# Mutational analysis of an antibody Fv designed against an AlpA family protein

The target was an AlpA family phage regulatory protein from Acetobacter.

Target sequence: MLKITPPPPSVGQFLTATEVTQRLKVGKSTLYRKIRNEGFPKPIQMGLRCARWSEEAISNWLEEQKGKVAA

Starting Fv, with heavy and light chains each numbered sequentially: VH: EVQLVESGGGLVKPGGSLKLSCAASGFTFSRYLMSWVRQTPEKRLEWVATITSNGRETYYPDSVKGRFTISRDNAKNSLYLQMSSLRSEDTAMYYCARLNLKGYYGFLMDYWGQGTSVTVSS VL: EIVLTQSPALMAASPGEKVTITCSVSLSVDSDYFFWYQQKSETSPKPWIYGTSNLVSGVPVRFSGSGSGTSYSLTISSMEAEDAATYYCQQLQGLKYTFGGGTKLEIK

Modelled complex:
């Protein structure tokens, strides 16, 4: 029943895991640890095995981390 | 405070066109994805369009794809819905909604406008 | 295509009664992207529950949500008159939203 769909093109607003890891300068295991432990945004499933992250959600999360520095 | 105010609804004949507007205030509009959702006379809610914060990506259900175009002007804090080839089933109250991007809110539609009414009738 | 079917479509409850509204989904969906909205007459919908079980700020604690996969529910532990409204479930997958048909809840 489920159709295997190729990943949508990586266009500015939605990022692949590779693009997210490059943006954060971490590996994929660290990315998923950030999701589990630090409230990093979860991906949206765009189809079977096609996960994407919102660039806007990531930016908002990064702004929150700046506010968490010992203030 | 966050406010969303829709306008531009009205009565239109089948096959006609109409452009809806949504004026946003109380938040940094250019940082948020926005959606249009409609509510039919039978009170069913139907998602009709989403646009990314920079306006480059748009998403539609099959029911309106090719007939409706969502757009935004971030300099004017405004969201638009251009509707064409209108049908009687497009009759609804049209709401704009802001998508909450923080954490695991998961694109919850956290603020809705009051709506603008569209009637498609002969 | 994902279809959300709410049950019941219409119900009434007395003050103090426990209320459960269900939402069945035609295909398994991600519970992190499952939502509930409350709508009162002549007003726009309000966000109510996100991520299946998390209450939006200001929602009374008598509300709860649960579910996974294809079966979700909204529960009011003790009905109050202000809870009379229509409740909609919603899911997001692949940046496409779908809503349930709504459950109109009335006070007896």
């Amino acid at each position: 029943m489920l159709k295997i769909t190729p990943p949508p093109p990586s266009v500015g607003q939605f990022l692949t895991a590779t693009e997210v890891t490059q943006r954060l300068k971490v590996g994929k295991s660290t990315l998923y640890r950030k999701i589990r432990n630090e409230g990093f945004p979860k991906p949206i499933q765009m189809g079977l095995r096609c996960a994407r992250w919102s660039e806007e959600a990531i930016s908002n999360w990064l702004e929150e981390q700046k506010g968490k520095v010992a203030a | 405070e966050v406010q969303l105010v829709e306008s531009g609804g009205g009565l239109v004949k089948p096959g006609g066109s109409l452009k809806l507007s949504c004026a946003a205030s109380g938040f940094t509009f250019s940082r948020y994805l926005m959606s249009w959702v409609r509510q039919t006379p039978e009170k069913r809610l139907e998602w009709v369009a989403t646009i990314t914060s920079n306006g480059r990506e748009t998403y539609y259900p099959d029911s309106v794809k090719g007939r409706f175009t969502i757009s935004r002007d971030n300099a004017k804090n405004s969201l638009y819905l251009q509707m064409s080839s209108l049908r009687s089933e497009d009759t609804a109250m049209y709401y704009c909604a802001r998508l909450n991007l923080k954490g695991y809110y998961g694109f919850l539609m956290d603020y809705w406008g009051q709506g603008t009414s569209v009637t498609v009738s002969s | 295509e994902i279809v959300l079917t709410q049950s019941p479509a219409l119900m009434a409850a007395s003050p103090g009664e426990k209320v459960t509204i269900t939402c069945s989904v035609s295909l398994s969906v991600d519970s992190d992207y499952f939502f509930w909205y409350q709508q009162k007459s002549e007003t726009s919908p309000k966000p109510w529950i996100y991520g299946t079980s998390n209450l939006v700020s200001g929602v009374p604690v008598r509300f709860s949500g649960s579910g996974s996969g294809t079966s979700y529910s909204l529960t009011i532990s003790s009905m109050e008159a202000e809870d009379a409204a229509t409740y909609y479930c919603q899911q997001l997958q692949g940046l496409k939203y779908t809503f349930g048909g709504g459950t109109k809840l009335e006070i007896k």

Every structure described here, like every gain, loss or neutral effect on binding, was a computational estimate rather than a measurement.

## The heavy-chain loops CDR-H3 and CDR-H2

The first mutant carried heavy L108E, at a CDR-H3 leucine that had no stable contact with the target. The mutation was predicted to favor binding strongly over the starting design and was carried forward. Heavy Glu108 made no lasting contact either, but heavy Leu101 now packed against target Asn60, and backbone hydrogen bonds joined heavy Asn54 to target Gln13 and heavy Tyr104 to target Gly39. The benefit was probably indirect, perhaps arising from the way the loop sat.

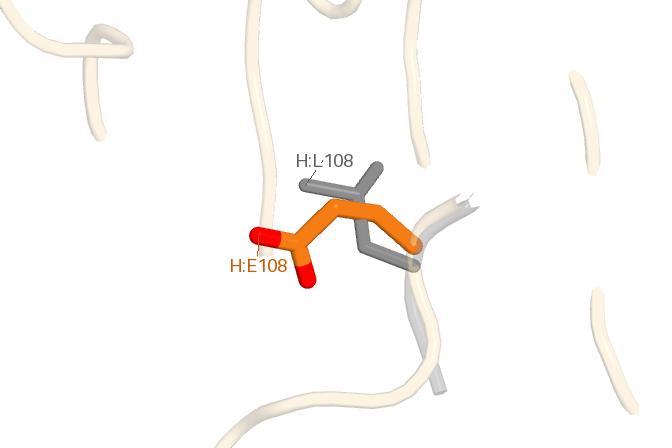
Heavy L108E, with no target residue near enough to draw; close-ups show old side chains in gray, new ones in orange and target residues in blue. The close-ups each come from a single predicted structure, whose polar contacts are dashed; the discussion ignores those that don't recur across predictions.

The next mutant combined heavy S53H and G103Y. Heavy Ser53, in CDR-H2, had packed against and hydrogen-bonded to target Glu56, while heavy Gly103 only grazed target Gly39 and Pro41. Modelling indicated severely impaired binding relative to the best design so far. No reliable pose emerged. Large rings may have crowded sites suited to small residues, although the two effects could not be separated.

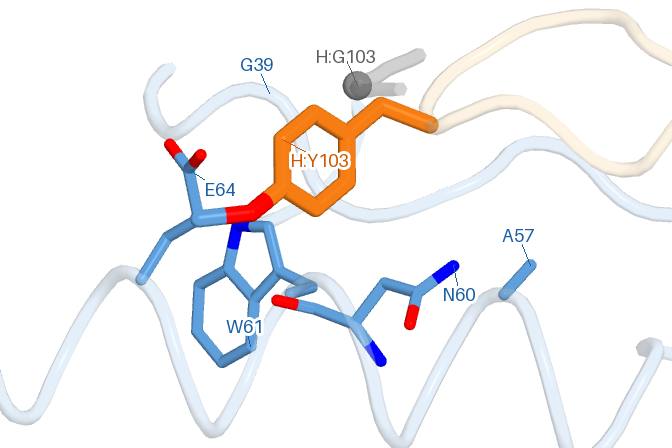
Heavy G103Y with target Gly39, Ala57, Asn60, Trp61 and Glu64.

Heavy N54L replaced an asparagine that lay against target Gln13 and hydrogen-bonded to it through both side chain and backbone. When it was introduced, predicted binding improved, and this mutant became the best design so far. Leucine kept the packing and the backbone bond, while heavy Arg56 gained contact with target Gln13 and heavy Glu57 bonded to the backbone of target Phe14. Covering the glutamine apparently mattered more here than offering it an amide partner.

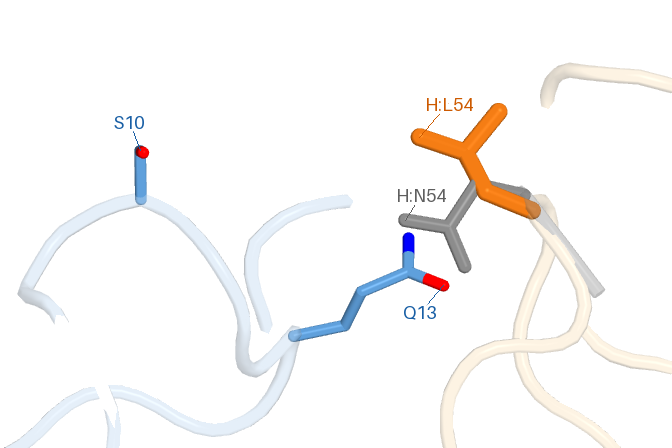
Heavy N54L beside target Ser10 and Gln13.

Heavy R56T was then tried at the arginine resting on target Gln13. Modelled binding held steady, and arginine was retained. Threonine preserved the packing and added a hydrogen bond to the same glutamine, a bond that may have done little more than replace one to water.

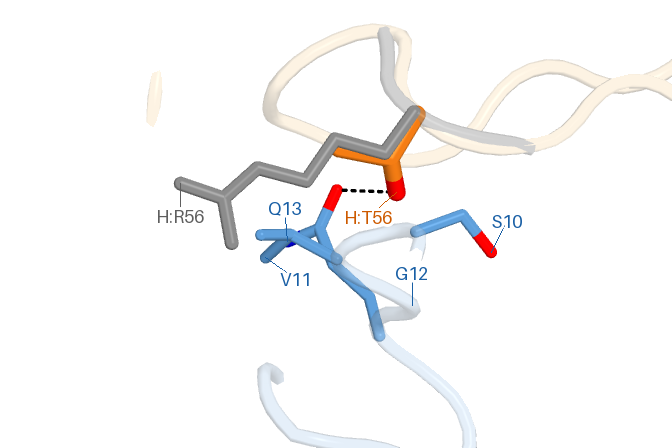
Heavy R56T with target Ser10, Val11, Gly12 and Gln13.

## Around target Lys42 and Glu56

Light D30L and D32E together altered two CDR-L1 aspartates that each formed a salt bridge with target Lys42; light Asp32 also packed against it. With both mutations made, predicted affinity fell sharply. The complex could not be modelled with confidence. Removing one charge and moving the other outward by a methylene group plausibly disrupted the pairing with the lysine.

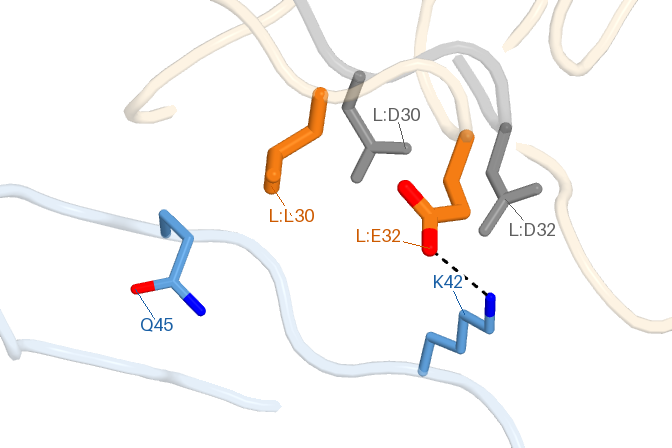
Light D30L and D32E near target Lys42 and Gln45.

Heavy S53L changed only the serine that hydrogen-bonded to target Gln13 and Glu56 and packed against the latter. This mutation was computed to disfavor binding strongly, and it yielded no dependable pose. Leucine has no hydroxyl and needs more room, so it probably suited this polar site in neither chemistry nor size.

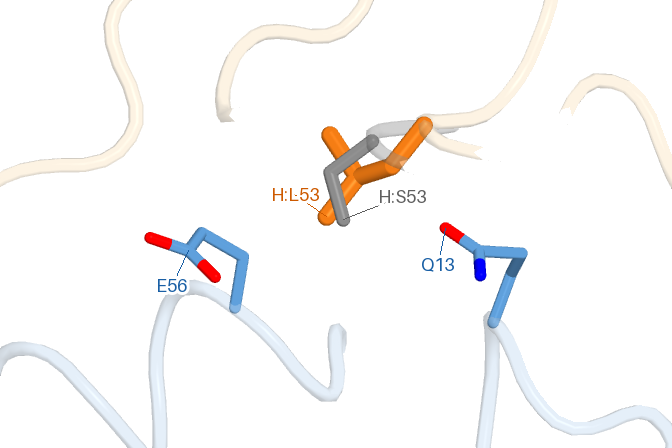
Heavy S53L with target Gln13 and Glu56.

Heavy L101V shortened a CDR-H3 leucine that lay across target Glu56, Ala57 and Asn60, with a backbone hydrogen bond to the last. The prediction was essentially unaltered binding, and leucine stayed. Valine reached only target Glu56, and the backbone bond between heavy Tyr104 and target Gly39 disappeared. The contacts did not explain why these losses cost so little.

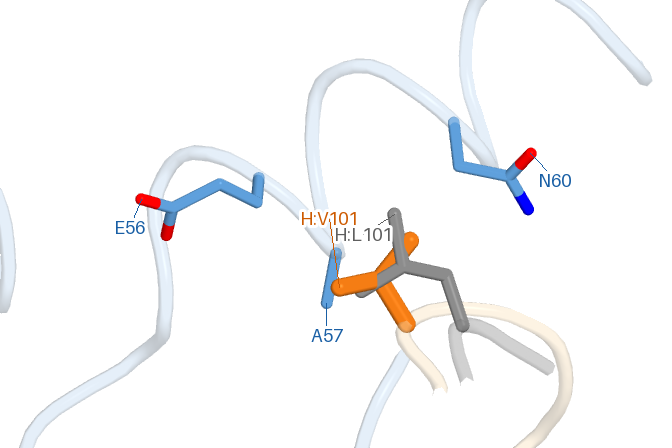
Heavy L101V alongside target Glu56, Ala57 and Asn60.

Light D30G removed one of the carboxylates paired with target Lys42. Once it was placed in the best design so far, modelled binding was greatly weakened. Glycine made no persistent contact, light Tyr33 stopped packing against the lysine, and heavy Tyr104 lost its backbone bond to target Gly39. The missing salt bridge was a likely cause, possibly compounded by a more flexible loop.

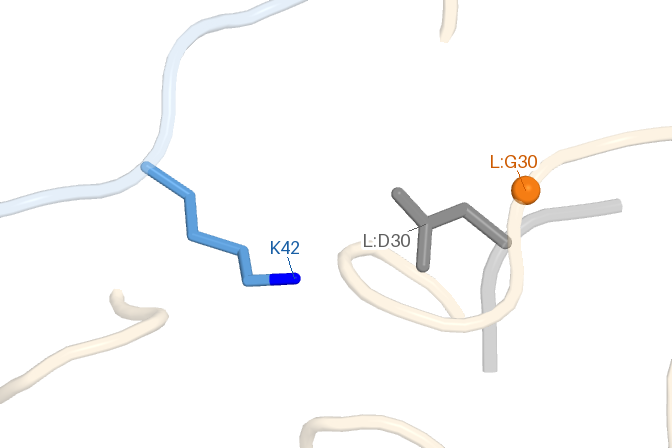
Light D30G and target Lys42.

Light D32N substituted an amide for the other carboxylate, which both touched target Lys42 and formed a salt bridge with it. This mutation reduced predicted affinity substantially. Asparagine still packed against the lysine, but the salt bridges from both light positions, 30 and 32, were gone. So was the packing of light Tyr33 on target Lys42 and of heavy Leu101 on target Ala57. Because asparagine is close to aspartate in size, the result pointed to a need for negative charge.

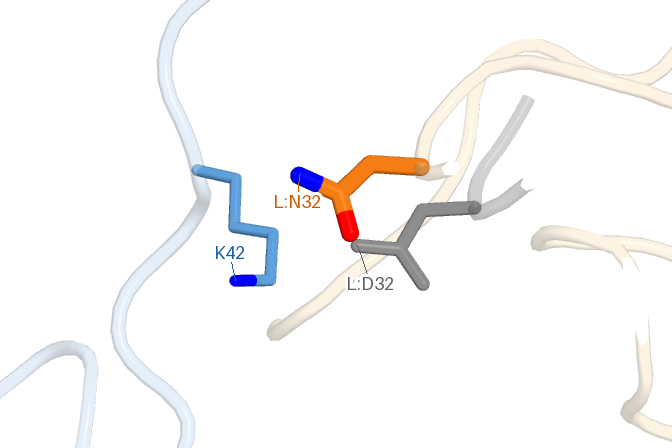
Light D32N next to target Lys42.

## The surface around target Phe14 and Ile44

Heavy G103P was tried with light L95A. The glycine had skimmed target residues 39 to 41, Asn60, Trp61 and Glu64, while the CDR-L3 leucine packed against target Phe14, Ile44 and Met46. Computed binding dropped steeply. Proline rested on target Trp61 and Glu64, but alanine reached only target Met46, and heavy Leu101, heavy Tyr104 and light Tyr33 each lost some packing. Reduced hydrophobic burial, a constrained CDR-H3 or both could have been responsible.

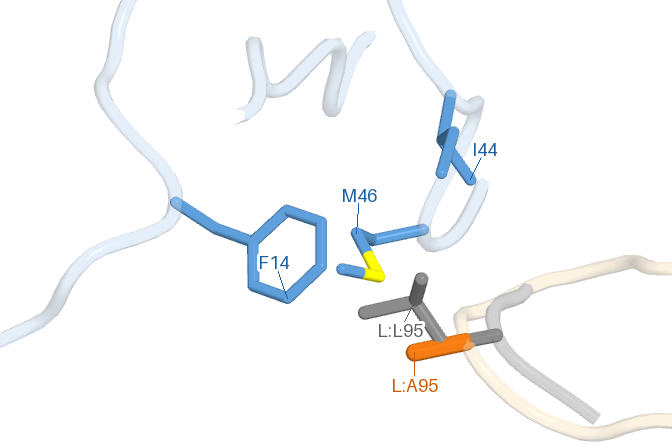
Light L95A with target Phe14, Ile44 and Met46.

Heavy Y59S removed a CDR-H2 ring that leaned on target Phe14. With this mutation, predicted affinity was preserved, and the best design so far kept its tyrosine. Serine had no stable contact, heavy Glu57 lost its bond to the backbone of target Phe14, and light Leu95 no longer touched target Ile44. This tolerance suggested that the ring was a peripheral partner of the phenylalanine.

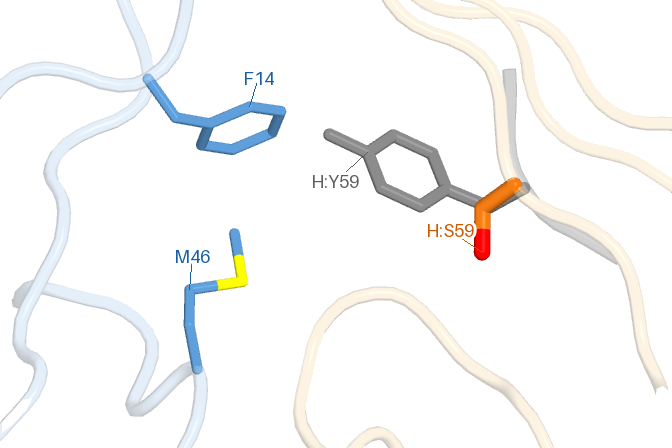
Heavy Y59S near target Phe14 and Met46.

Heavy F107V replaced the CDR-H3 ring that packed against target Phe14 and Ser54. In the model, the mutation heavily disfavored binding, and the Fv could not be placed reliably. The short, branched valine probably failed to fill the space that phenylalanine had occupied against the target's aromatic ring.

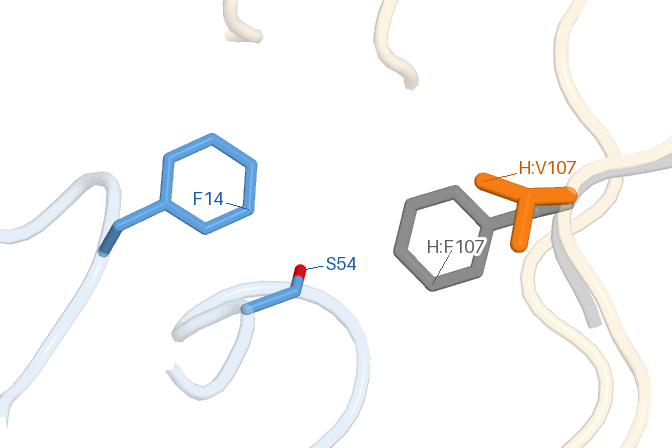
Heavy F107V with target Phe14 and Ser54.

Light Y33Q changed a CDR-L1 tyrosine that hydrogen-bonded to the backbone of target Lys42 and packed against target Lys42 and Ile44. The calculation indicated greatly impaired binding and gave no trustworthy pose. Glutamine can also donate a hydrogen bond, but it may have lacked the reach to do so from this position.

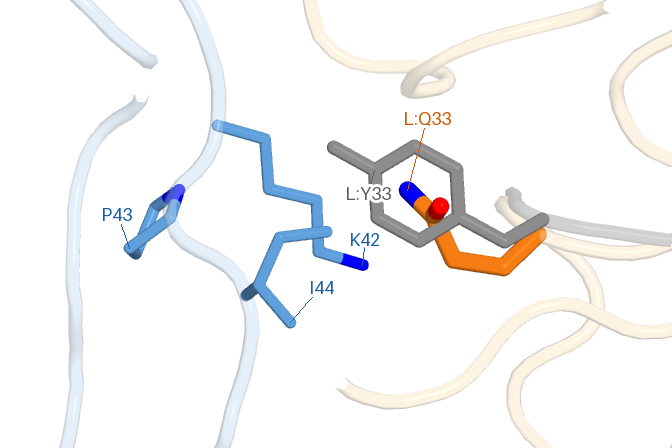
Light Y33Q, laid onto the earlier design's pose, with target Lys42, Pro43 and Ile44.

## Target Gly12 to Phe14 and the neighboring surface

Heavy E57D was paired with light Y33R. The glutamate had packed against target Gly12 and bonded to the backbone of target Gln13 and Phe14, while the tyrosine engaged target Lys42 and Ile44 as before. When both were introduced, predicted binding improved, and the mutant became the best design so far. Aspartate kept the contacts with target Gly12 and Gln13, and arginine kept the bond to the target Lys42 backbone without the ring's packing. Arginine may have offered the reach that glutamine lacked, but the contacts did not explain the gain, and neither mutation could be credited alone.

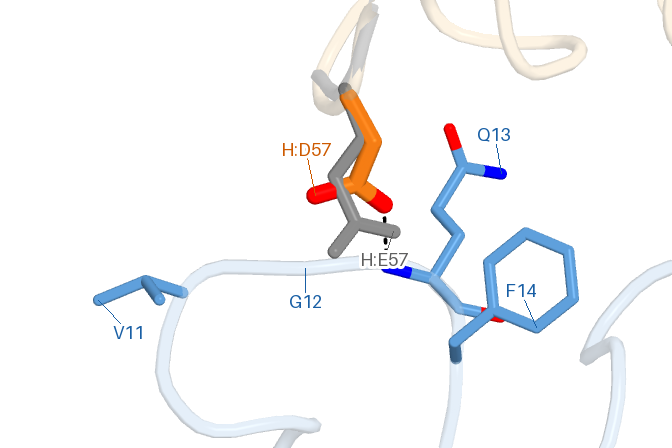
Heavy E57D along target Val11, Gly12, Gln13 and Phe14.

Heavy S53T added a methyl group to the serine that bridged target Gln13 and Glu56. The mutation weakened predicted affinity. Threonine bonded only to the glutamine, while heavy Arg31 formed a salt bridge with target Glu56 and a hydrogen bond to target Asn60. Heavy Leu33, Thr52 and Asp57 each lost an interaction. Since the hydroxyl remained, the extra bulk was the likely difficulty, in keeping with the larger residues tried here.

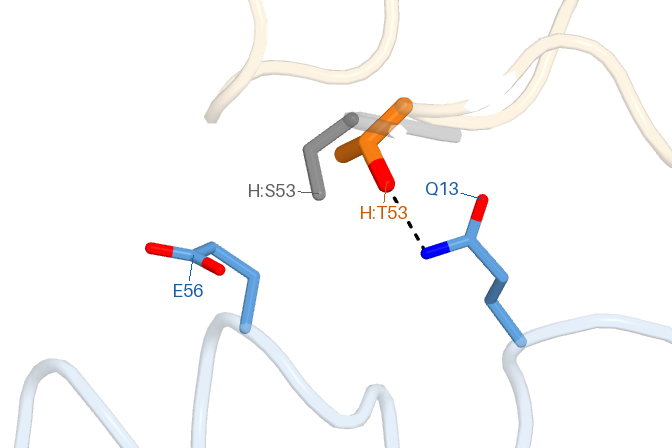
Heavy S53T beside target Gln13 and Glu56.

Heavy T52F and R56F were tried together in CDR-H2. Both original residues had packed against target Gln13, and the threonine also hydrogen-bonded to it and touched target Phe14. Modelled binding fell markedly, and no convincing pose was found. A ring at heavy position 52 may have been too large for the site, although the second mutation could also have contributed.

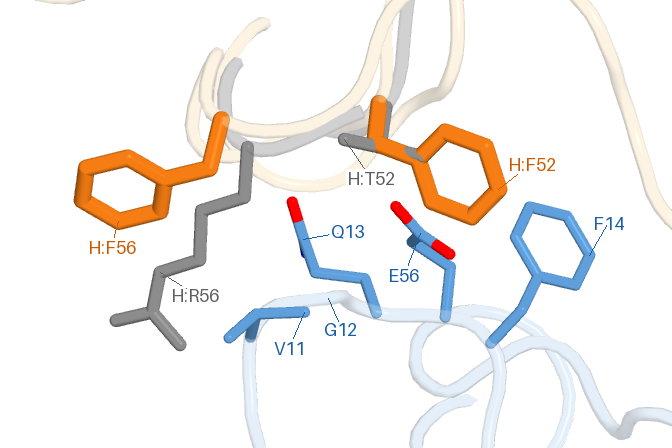
Heavy T52F and R56F, laid onto the earlier design's pose, with target Val11 to Phe14 and Glu56.

Heavy T52L and light L95A altered two partners of target Phe14: the threonine also bonded to target Gln13, and the leucine also covered target Ile44 and Met46. With both in place, computed affinity declined sharply. The pose shifted, leaving heavy Leu52 just brushing target Phe14 and light Ala95 touching only target Met46. Heavy Leu33 lost contact with the phenylalanine, and heavy Ser53 and Leu54 lost their bonds to target Gln13. The pair seemed to have unseated CDR-H2, though their separate shares were unknown.

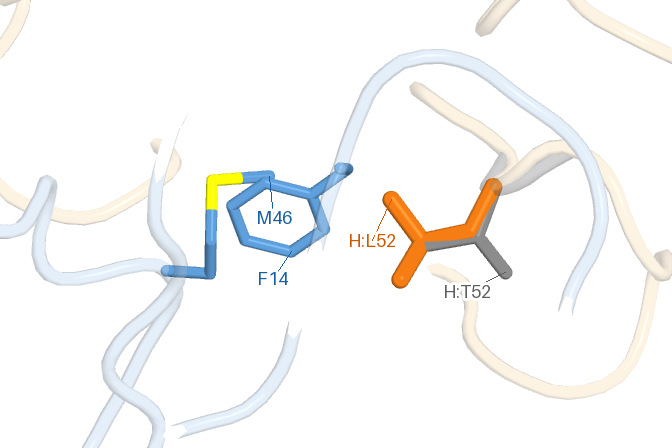
Heavy T52L, with the old binder laid onto the new pose, near target Phe14 and Met46.

Light L95Q put a polar side chain in place of the leucine covering target Phe14, Ile44 and Met46. This mutation greatly lowered expected affinity and left the pose uncertain. An amide would shed water here with few hydrogen bonds in return, which suggested that the position needed a hydrophobic residue.

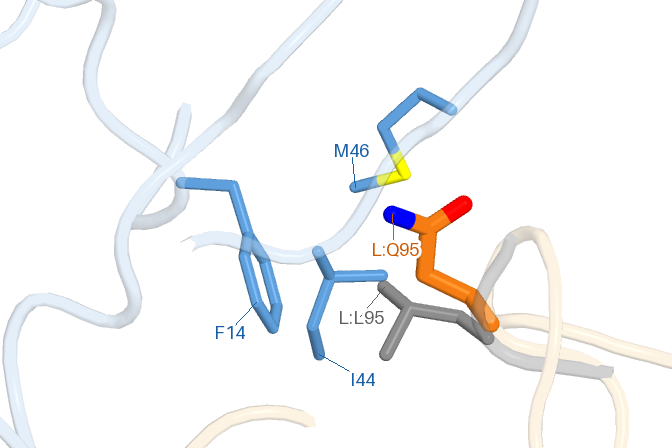
Light L95Q, laid onto the earlier design's pose, with target Phe14, Ile44 and Met46.

## The interface as a whole

The best design overall carried heavy N54L, E57D and L108E together with light Y33R. It was predicted to bind far better than the starting Fv, and its interface was modelled with confidence.

Final sequence: VH: EVQLVESGGGLVKPGGSLKLSCAASGFTFSRYLMSWVRQTPEKRLEWVATITSLGRDTYYPDSVKGRFTISRDNAKNSLYLQMSSLRSEDTAMYYCARLNLKGYYGFEMDYWGQGTSVTVSS VL: EIVLTQSPALMAASPGEKVTITCSVSLSVDSDRFFWYQQKSETSPKPWIYGTSNLVSGVPVRFSGSGSGTSYSLTISSMEAEDAATYYCQQLQGLKYTFGGGTKLEIK

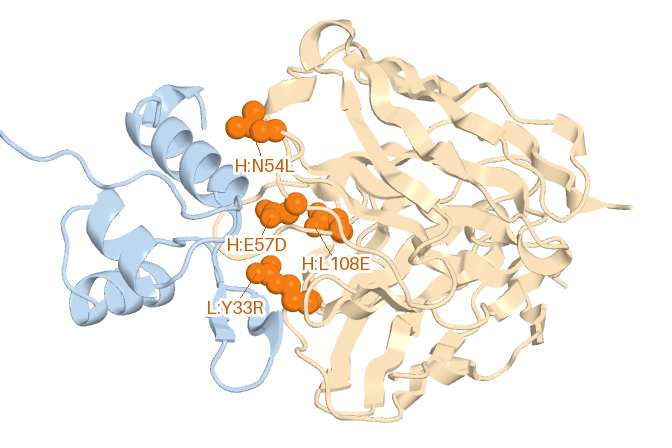
The whole final complex, with the target in pale blue, the binder in pale orange and side chains that differ from the start as orange spheres.

The predictions favored substantial hydrophobic side chains against target Phe14, Ile44 and Met46, supplied by heavy Phe107 and light Leu95. At target Lys42 they favored aspartates at both light positions 30 and 32, along with a long hydrogen-bond donor, arginine or tyrosine, at light position 33. Backbone bonds from heavy Tyr104 to target Gly39 and Lys42, and from light Gly94 to target Gln45, also featured in the final model, although neither binder residue was mutated.

Around target Gln13 and Glu56, the preference was for small hydroxyl-bearing residues: clearly serine at heavy position 53 and, on the evidence of double mutants only, threonine at heavy 52. Leucine was favored at heavy 54 and glutamate at heavy 108, the latter without a stable contact, while heavy Asp57 and light Arg33 were supported only as a pair. Heavy positions 56, 59 and 101 each tolerated a smaller residue. The predictions argued against enlarging heavy Ser53, neutralizing either light-chain aspartate at target Lys42, shrinking heavy Phe107 or making light Leu95 polar.